# Fitting a minibinder to a helical backbone metal receptor

The chosen site on this helical backbone metal receptor from Enterobacterales poses a problem of mixed chemistry. Aliphatic side chains and aromatic rings, which tend to shelter from water, lie beside acidic groups that are costly to bury without a partner. A binder has to accommodate both on one surface.

The target sequence, which may be a single domain of the protein, is: MKSFLNIAPHRSIWLAFSFLLYGFLYSFLYGFSAPLYAAASRVISLAPSTTELAYAAGLGDQLIAVSAYSDYPEAAKNLEQVADWQGINVERIIALKPDLILAWRGGNPQRPLEQLAALGIPIFYSDVKKVEDVAAELERLADYSPSPD

The starting design, a 69-residue minibinder, is: SKELLMIIMRIAIALAFDKYVKSAIEELAEEKKKNGDGDGKPTEEEREAIYDRAMEFRDEMREELRRLQ

This is the structural model for those sequences.
């Protein structure tokens, strides 16, 4: 019979590992190694799909501008439009002072986004290749929501 | 859950709309360049027609999703 108790980890070793793991999770949770914007307050969505994604992730009350054809939920129709198929109104976006931009990687033009990123505005890139990606993006985007309870 | 699935499907419909519009505009622009037609950009009327068709398709998909509830 093997001495499985001799290969079992010492309790102090497991406590030390747990302590290090909690320290790592604690640092990650409080964002010292994460983006400065743990919760967003002024969000701009540059596509109809990212508008619906924002509402589903709990950021609806933080949206201050959307794209053309952002028609759901009904509240999105009341928001200022700063993007369409032709492009992105970079000057207006800067003037609105957003702290998060939601962009569709498949269609929003890259150069205006690079301009906005160069000014230090965080950009969440939506890049859905399959349906499962939507759920993952919802989870990722919900981290910017100011109190998920 | 059923509610989460409906949300995911609705977002997928919105993405299909976005992809359709982009693809249709790009195909029209490419055809115009081949034919030397204008500056290779869709006219306002052509863009509106593309969006109208995209919205019809999106509305049909949204209605079908409601029926699955």
């Amino acid at each position: 019979m093997k001495s499985f108790l001799n290969i079992a980890p010492h309790r102090s070793i497991w406590l030390a590992f747990s302590f290090l793991l909690y320290g790592f999770l604690y640092s990650f949770l409080y964002g010292f190694s994460a983006p400065l914007y743990a919760a967003a307050s002024r969000v701009i969505s540059l596509a109809p799909s990212t508008t619906e994604l924002a509402y589903a992730a709990g950021l609806g009350d933080q949206l201050i501008a959307v794209s053309a054809y952002s028609d759901y939920p009904e509240a999105a129709k009341n928001l200022e439009q700063v993007a369409d198929w032709q492009g992105i109104n970079v000057e207006r976006i800067i003037a609105l002072k957003p702290d998060l931009i939601l962009a569709w990687r498949g269609g929003n033009p890259q150069r205006p986004l690079e301009q906005l990123a160069a000014l230090g505005i965080p950009i969440f890139y939506s890049d859905v290749k399959k349906v499962e990606d939507v759920a993952a993006e919802l989870e990722r985007l919900a981290d910017y929501s100011p109190s998920p309870d | 859950s059923k509610e989460l699935l409906m949300i995911i499907m609705r977002i997928a419909i919105a993405l299909a709309f976005d992809k359709y519009v982009k693809s249709a505009i790009e195909e029209l622009a490419e055809e115009k360049k081949k034919n030397g037609d204008g500056d290779g950009k869709p006219t306002e009327e052509e863009r509106e027609a593309i969006y109208d068709r995209a919205m019809e398709f999106r509305d049909e998909m949204r209605e079908e999703l409601r029926r699955l509830q």

All structures and binding outcomes here come from computational prediction, and none has been measured in an experiment. The binder has two helices joined by a loop. Each candidate is made by mutating the incumbent, the best design so far, and is compared with it.

## 1. Tyr51Trp and Arg62Val

On the binder's second helix, Tyr51 rests against target Tyr69 and Trp85, while Arg62 forms salt bridges with target Glu52 and Asp71. What happens with a larger ring at 51 and a small hydrophobe at 62?

Predicted affinity is lower, and neither mutation is kept. Trp51 meets target Pro48 and Tyr69 but leaves Trp85, and Val62 makes no lasting contact. Contacts shift along the first helix too. The lost salt bridges are a plausible cost, though the two effects cannot be separated.

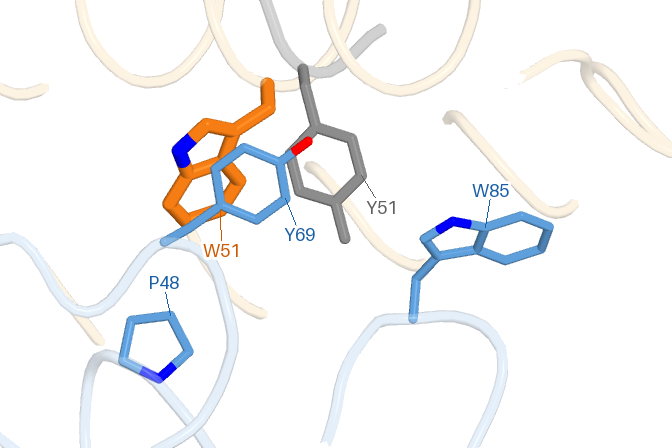
Tyr51Trp is shown with target Pro48, Tyr69 and Trp85, with the old side chain in gray, the new one in orange and target residues in blue. Only one of the repeated predictions is pictured each time, with dashes for its possible hydrogen bonds; the text goes by what most predictions agree on, which may be fewer bonds.

## 2. Ile8Leu and Pro42Asp

Binder Ile8, on the first helix, lies against target Val134 and Ala135, while Pro42, in the loop, has no consistent partner. How do leucine and aspartate fare in their places?

The calculation disfavors the pair, so the incumbent stays. Leu8 keeps the same neighbors, Asp42 finds none, and binder Lys19 gains a hydrogen bond to the backbone of target Val128. These contacts do not explain the decline.

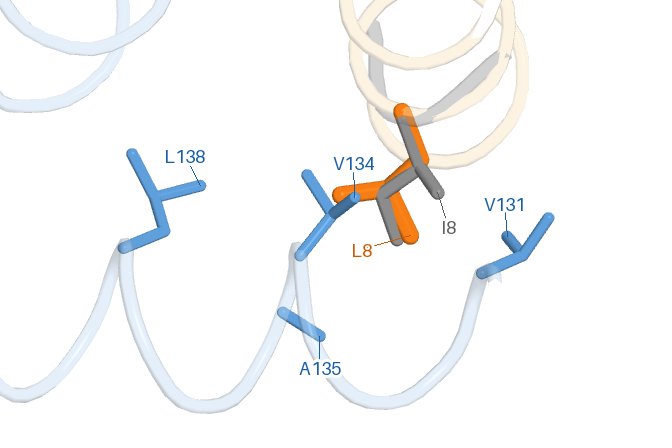
Ile8Leu is shown with target Val131, Val134, Ala135 and Leu138.

## 3. Ala14Lys

Binder Ala14, midway along the first helix, sits against target Ser49 and Glu52. What does a long, positive side chain do here?

This candidate is a far poorer predicted binder and is dropped. The model cannot place it on the target with confidence, so no new contacts can be trusted. Despite the nearby acid, a space that suits a methyl group is probably too tight for lysine.

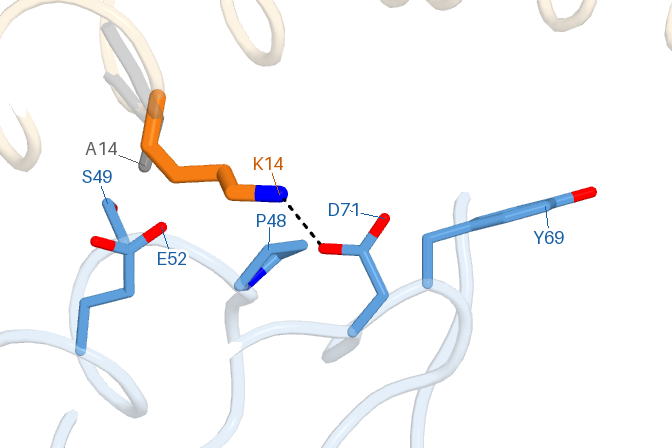
Ala14Lys is shown with target Pro48, Ser49, Glu52, Tyr69 and Asp71.

## 4. Arg47Pro and Arg58Asp

On the second helix, binder Arg47 leans on target Trp85 and Arg58 forms a salt bridge with target Asp71. What follows from introducing proline and reversing a charge?

Predicted affinity falls sharply, and both mutations are discarded. Pro47 still meets Trp85, but Asp58 only grazes target Tyr72, and binder Arg62 also loses its bridge to Asp71. An acid facing an acidic patch is a likely liability, and proline may also strain the helix.

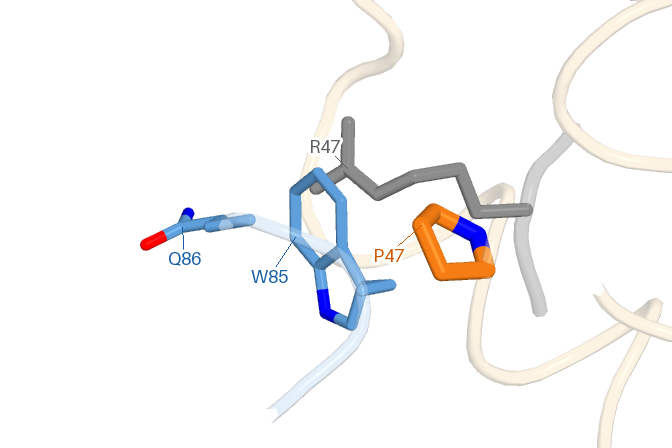
Arg47Pro is shown with target Trp85 and Gln86.

## 5. Arg10Glu

Binder Arg10, on the first helix, pairs with target Glu52 and lies against Tyr72. How does the opposite charge compare?

It gives a poorer predicted binder, leaving the incumbent in place. Glu10 touches both target residues, but now holds a negative charge close to Glu52. Exchanging attraction for repulsion probably explains the loss.

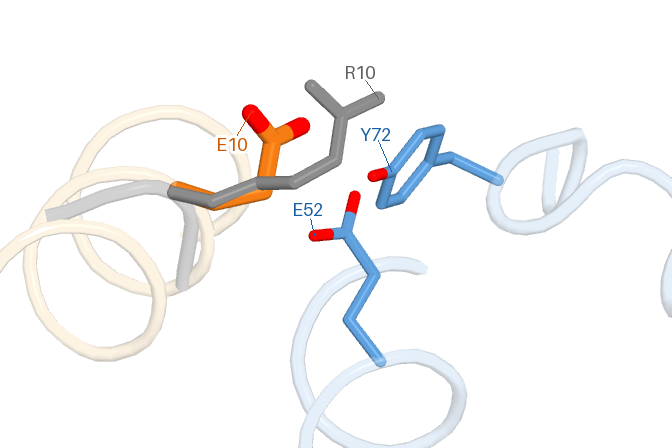
Arg10Glu is shown with target Glu52 and Tyr72.

## 6. Phe17Tyr

The ring of binder Phe17, on the first helix, nestles against target Pro48 and Tyr69. What difference does an added hydroxyl make?

The calculation strongly disfavors it, and phenylalanine stays. Tyr17 only brushes those two residues. The hydroxyl may lack room or a hydrogen-bonding partner, pushing the ring out of its seat.

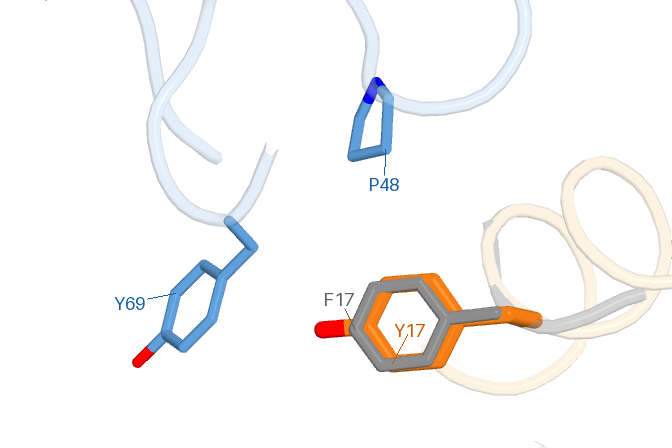
Phe17Tyr is shown with target Pro48 and Tyr69.

## 7. Arg58Tyr

Binder Arg58 makes its salt bridge with target Asp71, near the aromatic Tyr69. How does an aromatic side chain serve in its place?

Predicted affinity is much lower, and the mutation is rejected. No reliable bound arrangement emerges. Tyrosine cannot supply the positive charge, and its rigid ring may also be hard to accommodate.

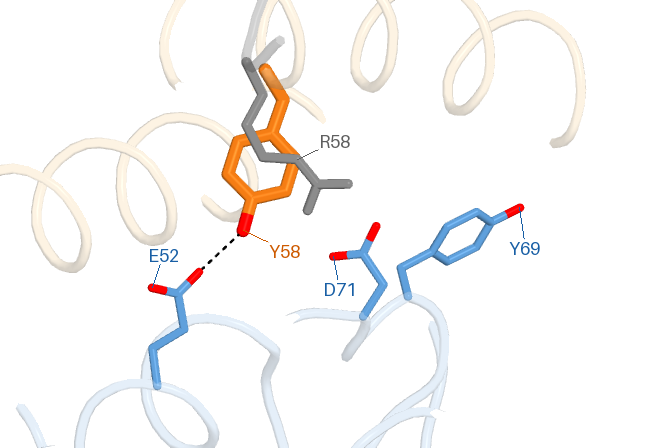
Arg58Tyr is shown with target Glu52, Tyr69 and Asp71.

## 8. Leu4Arg

Near the start of the first helix, binder Leu4 makes only glancing contact with target Leu138. What is the effect of arginine here?

The calculation favors this candidate, which becomes the incumbent. Arg4 touches Leu138 just as lightly, so the contacts offer no explanation. A charged residue may simply suit this peripheral position better than an exposed hydrophobe.

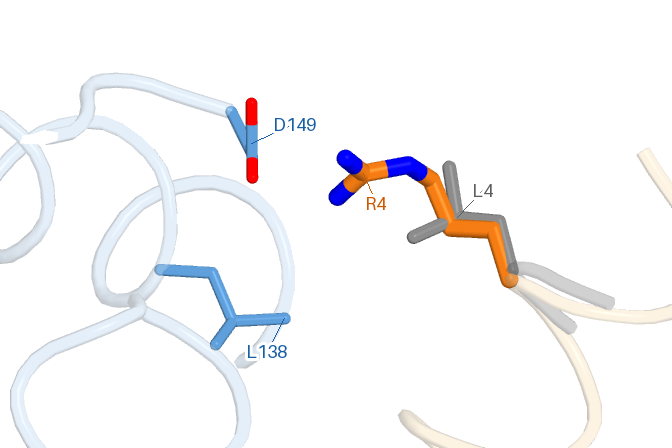
Leu4Arg is shown with target Leu138 and Asp149.

## 9. Ile11Tyr and Tyr51His

Binder Ile11, on the first helix, fits among target Glu52, Leu53, Val134 and Leu138, while Tyr51 spans target Tyr69 and Trp85. What comes of enlarging the first and shrinking the second?

The result is a much poorer predicted binder, and neither mutation survives. Tyr11 keeps Leu53 and Val134 but trades Glu52 and Leu138 for target Ser49 and Val128, adding a hydrogen bond to Ser126. His51 retains only Tyr69. Crowding at 11 or lost ring contact at 51 could be responsible, and the new hydrogen bond does not rescue the pair.

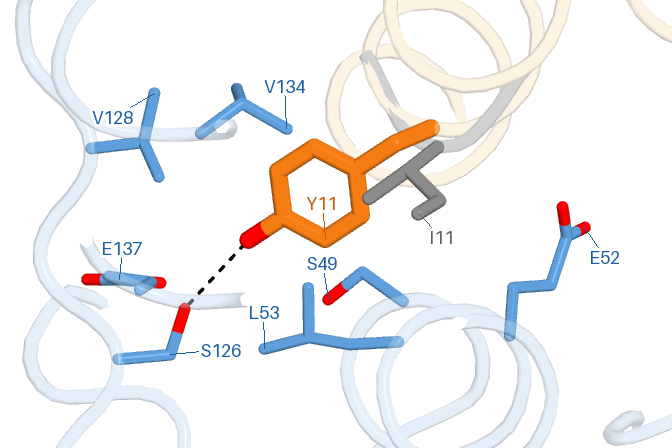
Ile11Tyr is shown with target Ser49, Glu52, Leu53, Ser126, Val128, Val134 and Glu137.

## 10. Leu15Val

Binder Leu15, on the first helix, touches target Ser49, Trp104 and Val128. How does a shorter hydrophobe compare?

Predicted affinity is higher, and Val15 joins Arg4 in the incumbent. Valine keeps Ser49 and Val128 while giving up Trp104. The smaller side chain may let the helix settle more comfortably, since fit can matter more than reach.

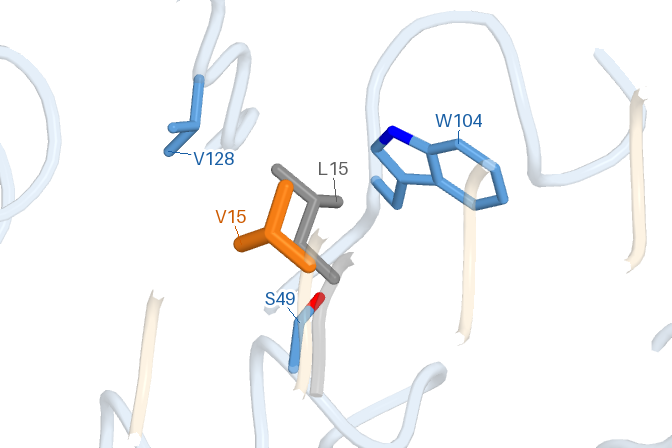
Leu15Val is shown with target Ser49, Trp104 and Val128.

## 11. Pro42Leu and Arg47Ala

Binder Pro42 has no regular contact with the target, while nearby Arg47 lies against target Trp85. What happens with leucine in the loop and alanine on the helix?

This is a better predicted binder, and both mutations are carried forward. Leu42 now reaches Trp85, and Ala47 also touches it. Trimming the arginine may make room for leucine against the indole ring, but neither mutation can be credited alone.

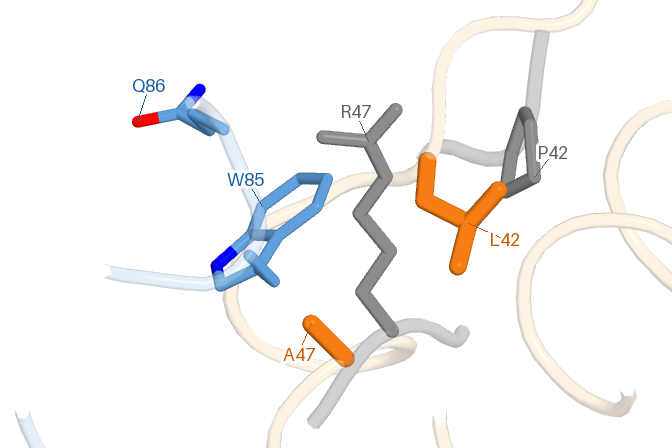
Arg47Ala and Pro42Leu are shown with target Trp85 and Gln86.

## 12. Arg10Ile and Ile25Tyr

Binder Arg10 engages target Glu52 and Tyr72, and Ile25, farther along the same helix, touches target Trp85. How do isoleucine and tyrosine do at these positions?

The pair is disfavored by the calculation and set aside. Tyr25 still meets Trp85, but Ile10 scarcely reaches its neighbors, and binder Ile11, Val15 and Phe17 lose contacts as well. As with Glu10, the missing salt bridge is a likely cost, though Tyr25 may contribute.

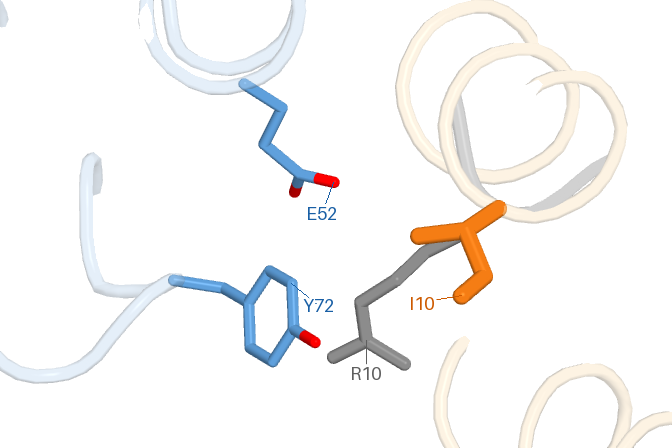
Arg10Ile is shown with target Glu52 and Tyr72.

## 13. Lys22Gln

In the incumbent's first helix, Lys22 lies along target Trp104 and Gly107. What does a neutral, polar side chain change?

Predicted affinity is essentially unchanged, so lysine stays. Gln22 touches the same residues, which suggests that this contact relies more on the side chain's carbon stem than on its charge.

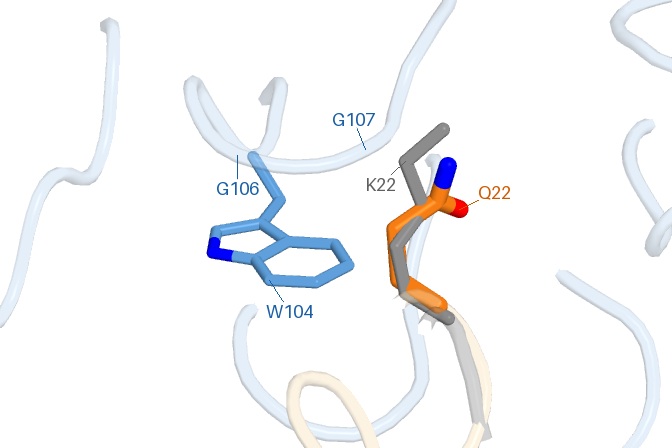
Lys22Gln is shown with target Trp104, Gly106 and Gly107.

## 14. Arg58Ile

Binder Arg58 still pairs with target Asp71. How does a branched hydrophobe fare there?

The candidate is a poorer predicted binder and is not kept. Ile58 makes no sustained contact with the target. Aspartate, tyrosine and isoleucine all remove the positive charge, and each appears in a disfavored candidate, pointing to the salt bridge as this position's main contribution.

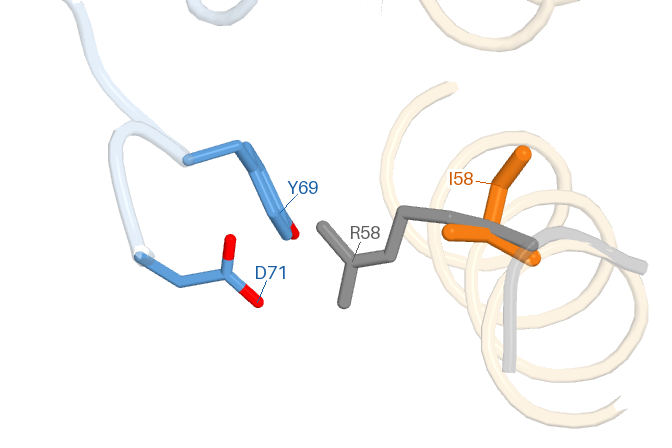
Arg58Ile is shown with target Tyr69 and Asp71.

## 15. Val15Ile and Ala47Met

Binder Val15 touches target Ser49 and Val128, and Ala47 touches target Trp85. What results from enlarging both?

Predicted affinity drops, and the incumbent stands. Both new residues keep the same partners, but binder Leu42 loses contact with Trp85. Methionine may displace it, and isoleucine may crowd position 15 as leucine seems to, though neither effect is isolated.

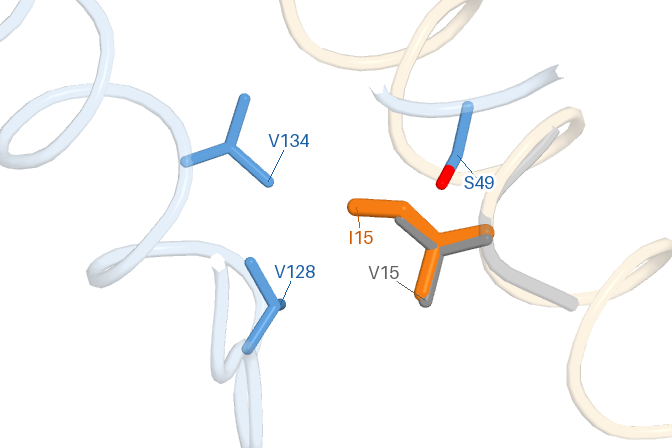
Val15Ile is shown with target Ser49, Val128 and Val134.

## 16. Glu44Pro

Binder Glu44, at the start of the second helix, just skims target Trp85. What does proline do here?

The calculation rates the two designs about equally, and glutamate is retained. Pro44 has the same faint contact. Proline is often tolerated in a helix's first turn, where the backbone NH it lacks is not needed for a helical hydrogen bond.

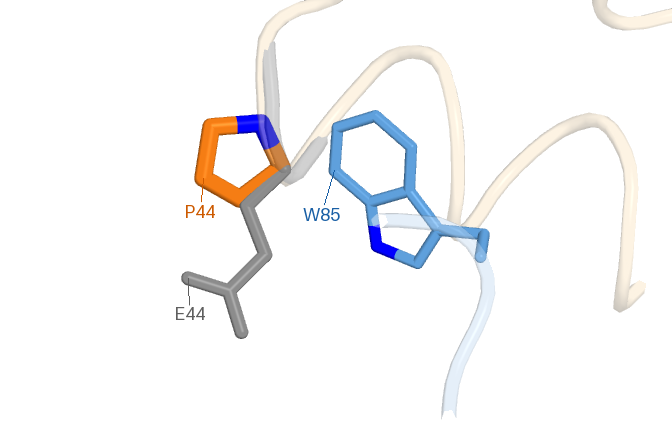
Glu44Pro is shown with target Trp85.

## The final design

The best design carries Leu4Arg, Leu15Val, Pro42Leu and Arg47Ala. It is a far better predicted binder than the starting design, with a confidently modelled interface.

Its sequence is: SKERLMIIMRIAIAVAFDKYVKSAIEELAEEKKKNGDGDGKLTEEEAEAIYDRAMEFRDEMREELRRLQ

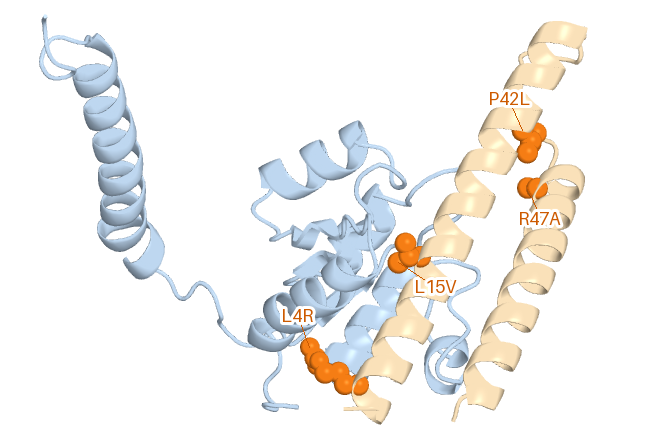
The whole final complex is shown with the target in pale blue, the binder in pale orange and the side chains that differ from the start as orange spheres.

## What this target wants from a binder

The predictions favor a closely fitted first helix. Binder Ile8 and Ile11 cover the hydrophobic patch around target Val134, small Ala14 and Val15 sit against target Ser49, and Phe17 meets target Pro48 and Tyr69. Binder Asp18 hydrogen-bonds to target Ser49 and Lys19 to the backbone of Val128, although neither position is tested by mutation.

Opposite target Glu52 and Asp71, the predictions favor arginine at binder positions 10, 58 and 62, with the evidence at 62 coming only from a paired mutation. Around target Trp85, they favor nonpolar contact from binder Ile25, Leu42 and a small Ala47, with Tyr51 spanning Trp85 and Tyr69. At the margins, arginine is preferred to leucine at 4, while 22 accepts glutamine and 44 accepts proline.

The predictions argue against acidic or uncharged replacements for the salt-bridging arginines, extra bulk at 14 or 15, and a hydroxyl on the ring at 17.